The starting design is an antibody Fv, a heavy and a light variable domain, set against a mostly helical surface of a tail tube protein from Prevotellaceae.

Target sequence: MANINKLEIVKANADKNIVTIKKGFLGMGGKVIDNKSGQPMTVTVEEFDSTEGELLSRVINMDTEGMVQALADRKPRPAGLGNFRLETLLTEDGNLLLMQMFKFVDFKHRPFSDLKVIKGEHAKEIAQLLGGR

Starting design: VH: EVQLVQSGAEVKKPGASVKVSCKASGFTITQYRMHWVRQRPGQGLEWIGWIDAGFDETMFDPKFQGKARITVDASISTAYLELSRLRSDDTAVYYCSRFSLNYWGQGTLVTVSS VL: AVVMTQTPLSLPVTLGQPASISCKSSQSLQIGKTPNLLNWFQQRPGQSPKRLIYLAKLRASGVPDRFSGSGSGTDFTLKISRVEAEDLGVYYCWQNLQGQVTFGQGTKLEIK

Here is the predicted structure of the unmutated complex.
Amino acid sequence: MANINKLEIVKANADKNIVTIKKGFLGMGGKVIDNKSGQPMTVTVEEFDSTEGELLSRVINMDTEGMVQALADRKPRPAGLGNFRLETLLTEDGNLLLMQMFKFVDFKHRPFSDLKVIKGEHAKEIAQLLGGR
Amino acid sequence: EVQLVQSGAEVKKPGASVKVSCKASGFTITQYRMHWVRQRPGQGLEWIGWIDAGFDETMFDPKFQGKARITVDASISTAYLELSRLRSDDTAVYYCSRFSLNYWGQGTLVTVSS
Amino acid sequence: AVVMTQTPLSLPVTLGQPASISCKSSQSLQIGKTPNLLNWFQQRPGQSPKRLIYLAKLRASGVPDRFSGSGSGTDFTLKISRVEAEDLGVYYCWQNLQGQVTFGQGTKLEIK
């Protein structure tokens, strides 16, 4: 399991004071806290091979309606090791979804899509297209 | 600005073939599925199929399998629908549309008459 | 293939009054826990179709709030709270489960 402190989407949004990383007891575990609500966020990390990673990166860069259709159309695939990593943050109330694709290049994960920010009812619905498959 | 501009009306005899074009602007055509949909006179919409030129994939409604061919020429940002063995009931307006069916061409009337 | 059945096929209305259109699919359109892959189009006379609703209930950009979608599984409804003259035309439900698209027969909304 990837360390929450090392996730690029977490670091970037902590640097912007949007989230806070809260360490667990004796430094074990940890949580990402939404600074606006004070509540924990759901953190999702999925890894993809180059084919699926490039596909999803195109999807994330689309307009919201196009992205939704592409995610809904996506067939379930076995999780596999690869050089692409999708990182997501969802607020407890389900009204804000942040997501971004990263590619492992030169021993670090670099942005491979825009940061996608989805608010309101769309955020919860779209997160279910990603995670519940 | 996303635009899809289709070729002009066609008149064909039964048994012939037709090739309709759809020129895209405002986006990279290989990054989106391109759909073809038809509407026969007084009838509803019928999906024909799509192409994803970036992944060299197609999908068709079964009734158009073997009758329709969909291609893309990325160098001129243009999608094509080719229909073979035309019959009078293939008379329709044929539309191209991008990916989520949120942008549509103006339609191309193909008339098949004996 | 998934069959989409709309009722009614013709809906006479009085301007300013509500309208309701039903769509039934032969298979569940629900994906995951709650999303339903059901869409609604409007086609005005002589024009290309326009998307109104996606995921059963989400309004597309620029669609007035008098349009709403509801339902889940196999039974879906499009409602117009107050019909305006610009709303006249044909309404289609459609699905794109597994990438394949099928349309309902259409419902013609017309003045009494």

All structures and binding outcomes here come from computer modelling, not from measurement. Binder residues carry H: or L: for the heavy or light chain, target residues have no prefix, and numbering runs sequentially along each chain.

The heavy chain forms two salt bridges, H:Asp52 to Arg58 and H:Arg33 to Asp73, while H:Phe99 lies between them against Met62, Gly66, Gln69 and Ala70. The light chain hydrogen-bonds to Gln69, covers Val68 and reaches across to His122, Glu125 and Leu129. This design is the first running best, and each variant is built on and compared with the running best of the moment.

Any predicted binding penalty from L:Tyr54→Val with L:Leu55→Phe?

Result: yes, a penalty. L:Tyr54 packs against Glu65 and Val68 and hydrogen-bonds to His122, and L:Leu55 also rests on Val68. The variant cannot be placed reliably. Valine may be too short or phenylalanine too bulky, but the two effects cannot be separated.

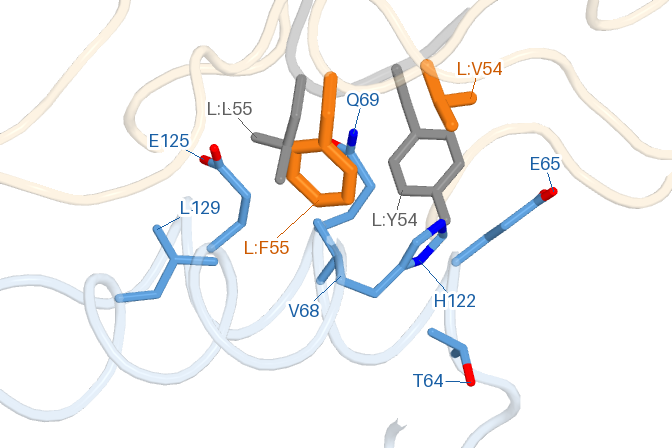
L:Tyr54→Val and L:Leu55→Phe overlaid on the earlier pose near Glu65, Val68 and His122, with old side chains gray, new ones orange and target residues blue. In every panel, a dashed line is a polar contact in that particular model; the text counts only contacts that most of the models share.

If you tried L:Pro35→Met with L:Leu58→Phe, what would you expect for binding?

Result: a predicted improvement. Methionine keeps proline's contact with Leu129 and adds Glu125, while phenylalanine extends from His122 to Glu121. L:Thr34 also gains a hydrogen bond to Glu125. Larger side chains seem to cover this helix more fully, and both join the running best.

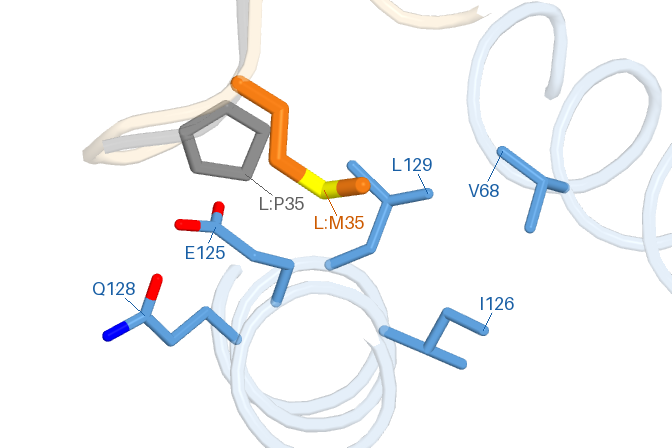
L:Pro35→Met beside Glu125 and Leu129.

Say we engineered in H:Phe99→Gln and L:Leu37→Asp. Gain, loss or no real change in modelled binding?

Result: a large loss. H:Phe99 normally covers the central patch from Met62 to Ala70, and L:Leu37 grazes Gln69 and Ala72. No dependable pose emerges, plausibly because polar side chains suit this largely nonpolar patch poorly.

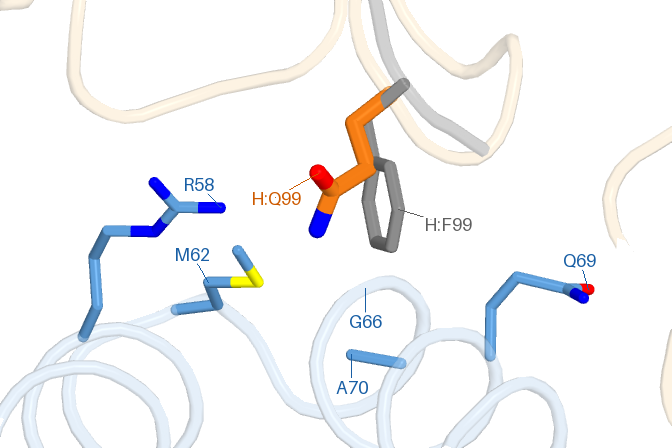
H:Phe99→Gln overlaid on the earlier pose near Met62, Gly66, Gln69 and Ala70.

Is predicted binding enhanced by H:Arg98→Asn with L:Tyr54→Met?

Result: no, greatly diminished. The ring resting on Glu65 is gone, and the docking becomes uncertain. H:Arg98 has no lasting target contact, so any cost there may be indirect, perhaps through loop shape.

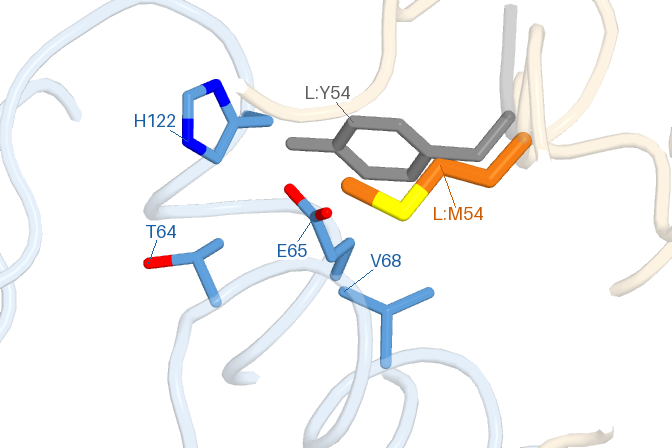
L:Tyr54→Met near Glu65, Val68 and His122.

How would you classify H:Ser100→Tyr with L:Phe58→Leu: predicted to be affinity-enhancing, affinity-reducing or neutral?

Result: affinity-enhancing in the model. Serine only brushes Glu65, Gly66 and Gln69, whereas tyrosine packs against all three and hydrogen-bonds to Asp63 and the Gly66 backbone. Glycine's lack of a side chain probably leaves room for the ring. Restoring L:Leu58 gives up the Glu121 contact, so tyrosine is the likelier source of the gain. Both are carried forward, and the L:Gln98 backbone now bonds to Asp73.

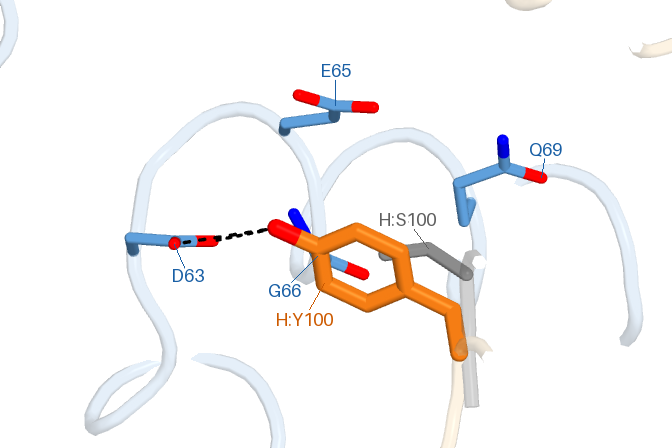
H:Ser100→Tyr among Asp63, Glu65, Gly66 and Gln69.

Does H:Phe55→Ala with H:Tyr100→Arg gain or lose predicted affinity?

Result: it loses heavily. Alanine drops phenylalanine's packing on Thr51 and Arg58, and arginine retains only the Glu65 contact. The binder shifts, breaking the H:Asp52 salt bridge. A positive charge near acidic residues apparently does not make up for two lost rings.

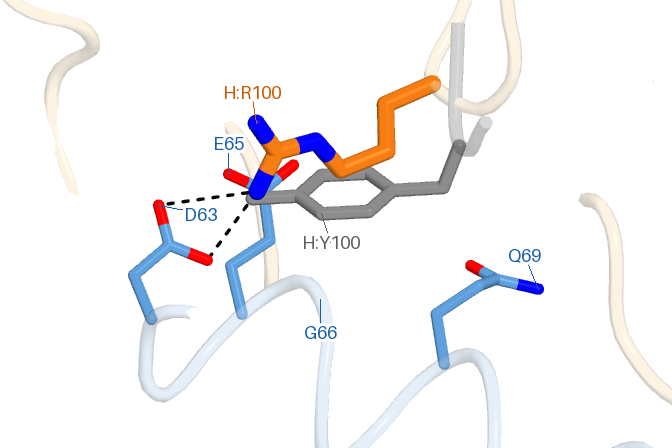
H:Tyr100→Arg near Asp63, Glu65, Gly66 and Gln69.

Is there a predicted penalty for H:Arg33→Ser with H:Asp52→Glu?

Result: yes, there is. The salt bridges to Asp73 and Arg58 both disappear, as does the H:Thr30 backbone bond to Arg58. Glutamate keeps the negative charge but finds no stable partner, suggesting that length matters too.

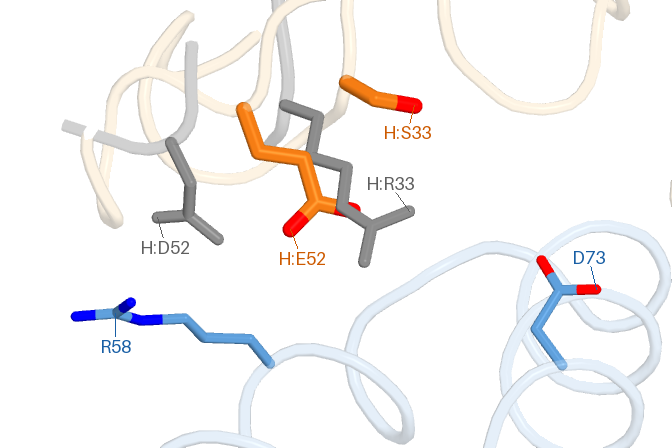
H:Arg33→Ser and H:Asp52→Glu with Arg58 and Asp73.

What would you anticipate from L:Ile31→Ser with L:Tyr54→Phe?

Result: a decline in predicted binding. Serine skims Ala72, much as isoleucine does. Phenylalanine stays on Glu65 but leaves Val68, and the L:Gln98 bond to Asp73 goes. These modest changes do not reveal which substitution matters more.

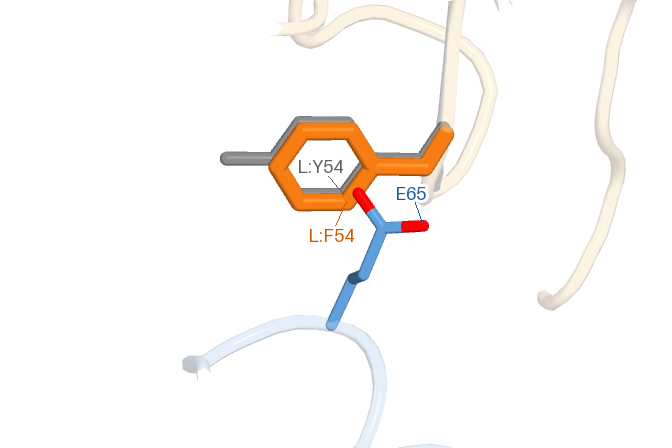
L:Tyr54→Phe beside Glu65, with the old binder overlaid on the new pose.

Suppose we introduce H:Phe55→Pro and L:Asn96→Asp. Gain, loss or no real change?

Result: a predicted loss. The binder moves, and proline meets Val105 instead of Thr51 and Arg58. Aspartate forms a salt bridge with Arg58, where asparagine only grazed Gln69 and Asp73. That bridge comes with the loss of backbone bonds to Arg58 and Asp73, apparently a poor trade.

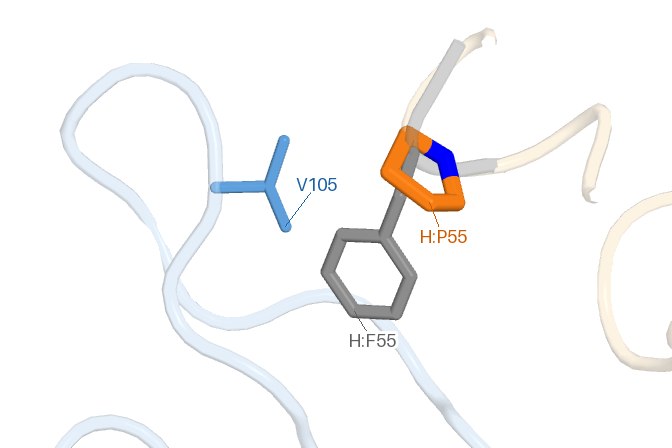
H:Phe55→Pro beside Val105, with the old binder overlaid on the new pose.

Do H:Arg33→Tyr and H:Tyr100→Lys enhance modelled binding?

Result: no, they sharply diminish it. Together they remove the charge that pairs with Asp73 and the ring over Gly66. The model finds no convincing arrangement, and either loss could be responsible.

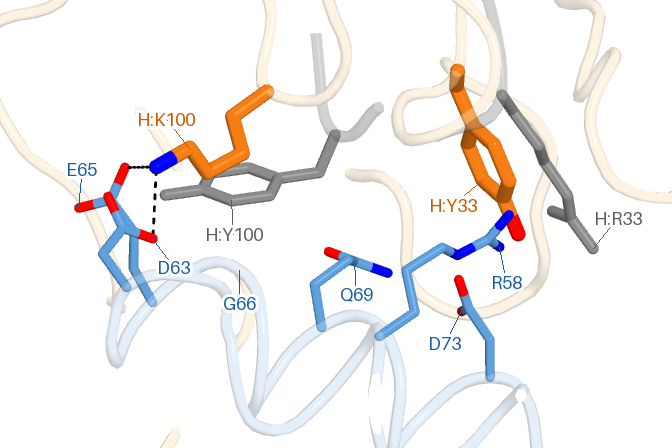
H:Arg33→Tyr and H:Tyr100→Lys near Asp63, Glu65, Gly66, Gln69 and Asp73.

Would you class H:Tyr100→Phe with L:Gly99→Ser as affinity-enhancing, affinity-reducing or neutral?

Result: predicted to be strongly affinity-reducing. Phenylalanine lacks the hydroxyl that lets tyrosine bond to Asp63 and Gly66. Serine adds a side chain where the glycine backbone bonds to Asp73, possibly straining the loop. With no trustworthy pose, both explanations remain tentative.

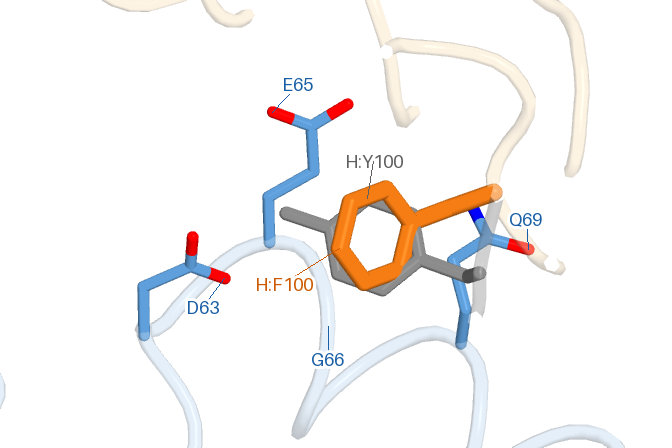
H:Tyr100→Phe near Asp63, Glu65, Gly66 and Gln69.

Relative to the running best, does H:Gln31→Phe with L:Leu97→Phe gain or lose affinity?

Result: it loses predicted affinity. H:Phe31 packs on Arg58, which glutamine scarcely reaches, while L:Phe97 loses leucine's faint contact with Asp73. The pose changes, and H:Thr30, H:Asp52 and H:Phe55 all release Arg58. The new packing seems to be worth less than the network it replaces.

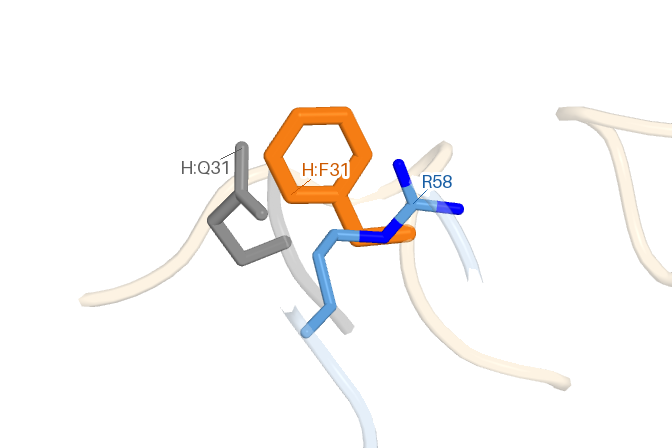
H:Gln31→Phe beside Arg58.

Any penalty from H:Arg33→Asn with L:Ile31→Thr?

Result: yes, binding is predicted to weaken. Threonine preserves the slight contact with Ala72, but short, neutral asparagine cannot maintain the Asp73 salt bridge. That is the likelier cost, and extra light-chain packing on Gln69, Ala72 and Asp73 does not offset it.

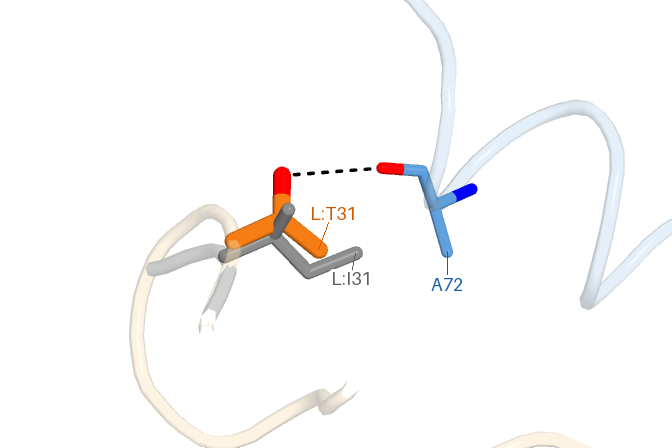
L:Ile31→Thr beside Ala72.

If you tried H:Asp52→Trp with L:Asn39→Gln, what outcome would you expect?

Result: a predicted decline. Tryptophan exchanges the Arg58 salt bridge for a glancing contact with Asp73, and glutamine loses asparagine's hydrogen bond to Gln69. The binder shifts, and H:Tyr100 lets go of Asp63. Both sites may need short polar side chains.

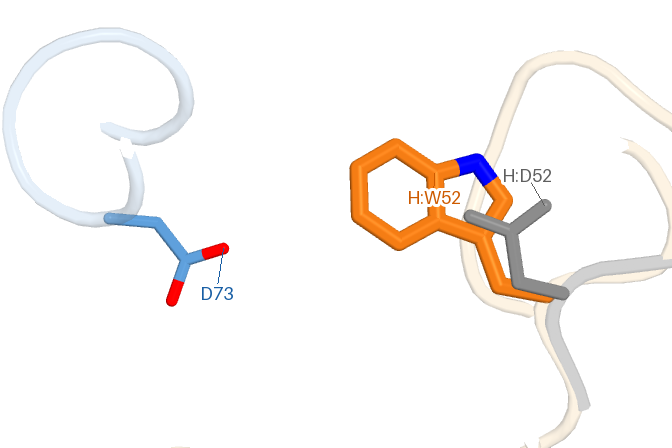
H:Asp52→Trp beside Asp73, with the old binder overlaid on the new pose.

Say we put in H:Asp52→Asn and L:Leu55→Phe. Gain, loss or no real change?

Result: a loss in modelled binding. Phenylalanine keeps Val68 and adds His122, so a ring can fit here. Asparagine, similar in shape to aspartate but uncharged, loses Arg58, while H:Thr30 and H:Tyr32 detach from Arg58 and Met62. The missing charge is the more plausible cause.

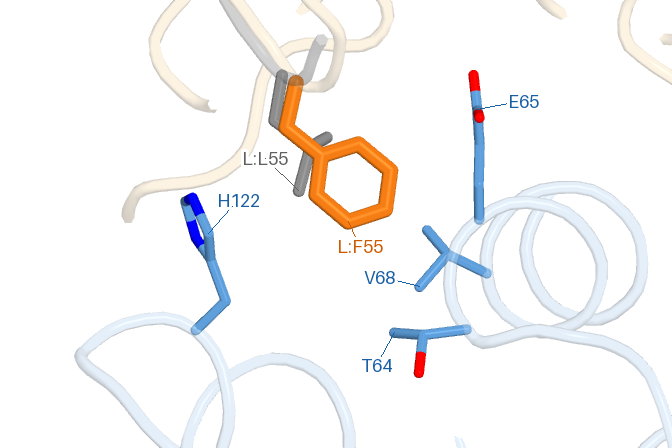
L:Leu55→Phe near Val68 and His122, with the old binder overlaid on the new pose.

Is binding enhanced by H:Thr58→Glu with L:Leu58→Tyr?

Result: yes, it is predicted to be enhanced. Leucine packs only on His122, whereas tyrosine spans Glu121, His122 and Glu125 and hydrogen-bonds to Glu125. H:Phe55 also picks up Glu54. Neither side chain at H:58 holds a target contact, so tyrosine offers the clearer explanation, although glutamate could help indirectly. Both enter the running best.

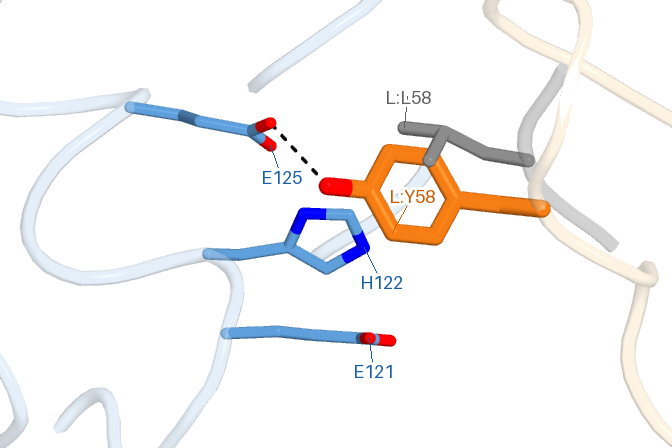
L:Leu58→Tyr against Glu121, His122 and Glu125.

How would you classify H:Gly54→Glu with L:Tyr58→Asn: enhancing, reducing or neutral for affinity?

Result: affinity-reducing, by prediction. Glutamate turns a marginal contact with Arg58 into a salt bridge, but sits close to the like-charged target Glu54. Asparagine retains just a trace of the His122 contact, and L:Tyr54 loses its hold on His122 too. Repulsion and lost coverage probably outweigh the new bridge.

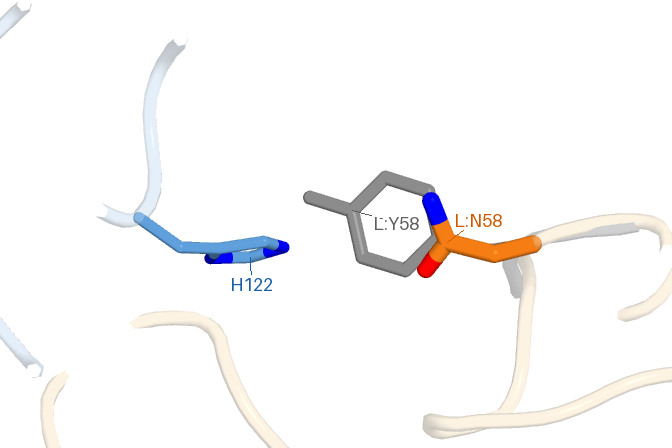
L:Tyr58→Asn beside His122, with the old binder overlaid on the new pose.

The best design overall differs from the start by H:Thr58→Glu, H:Ser100→Tyr, L:Pro35→Met and L:Leu58→Tyr. It is predicted to bind far better, though confidence in its modelled interface is moderate.

Final design: VH: EVQLVQSGAEVKKPGASVKVSCKASGFTITQYRMHWVRQRPGQGLEWIGWIDAGFDEEMFDPKFQGKARITVDASISTAYLELSRLRSDDTAVYYCSRFYLNYWGQGTLVTVSS VL: AVVMTQTPLSLPVTLGQPASISCKSSQSLQIGKTMNLLNWFQQRPGQSPKRLIYLAKYRASGVPDRFSGSGSGTDFTLKISRVEAEDLGVYYCWQNLQGQVTFGQGTKLEIK

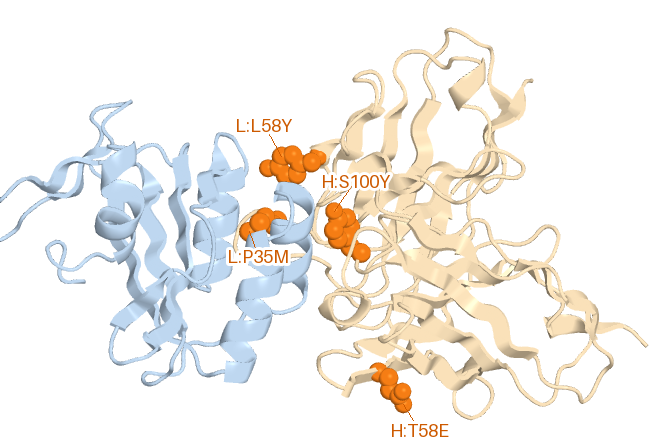
The final complex, with the target pale blue, the binder pale orange and side chains that differ from the start as orange spheres.

So what does this target want? The predictions favor two charged anchors, H:Asp52 for Arg58 and H:Arg33 for Asp73, with H:Phe55 packing alongside Arg58. In the center they favor aromatics: H:Phe99 on Met62, Gln69 and Ala70, and H:Tyr100 lying over Gly66 and bonding to its backbone. On the light chain, they favor short, polar L:Asn39 at Gln69, tyrosines at L:54 and L:58 to combine packing with hydrogen bonds to His122 and Glu125, and the long, nonpolar L:Met35 reaching Glu125 and Leu129.

The predictions discourage trading those rings for small or charged side chains, placing an acid beside target Glu54, or adding contacts that disturb the network around Arg58. Even conservative swaps at the anchors deserve caution. Because every variant pairs two substitutions, these preferences for individual positions remain inferences.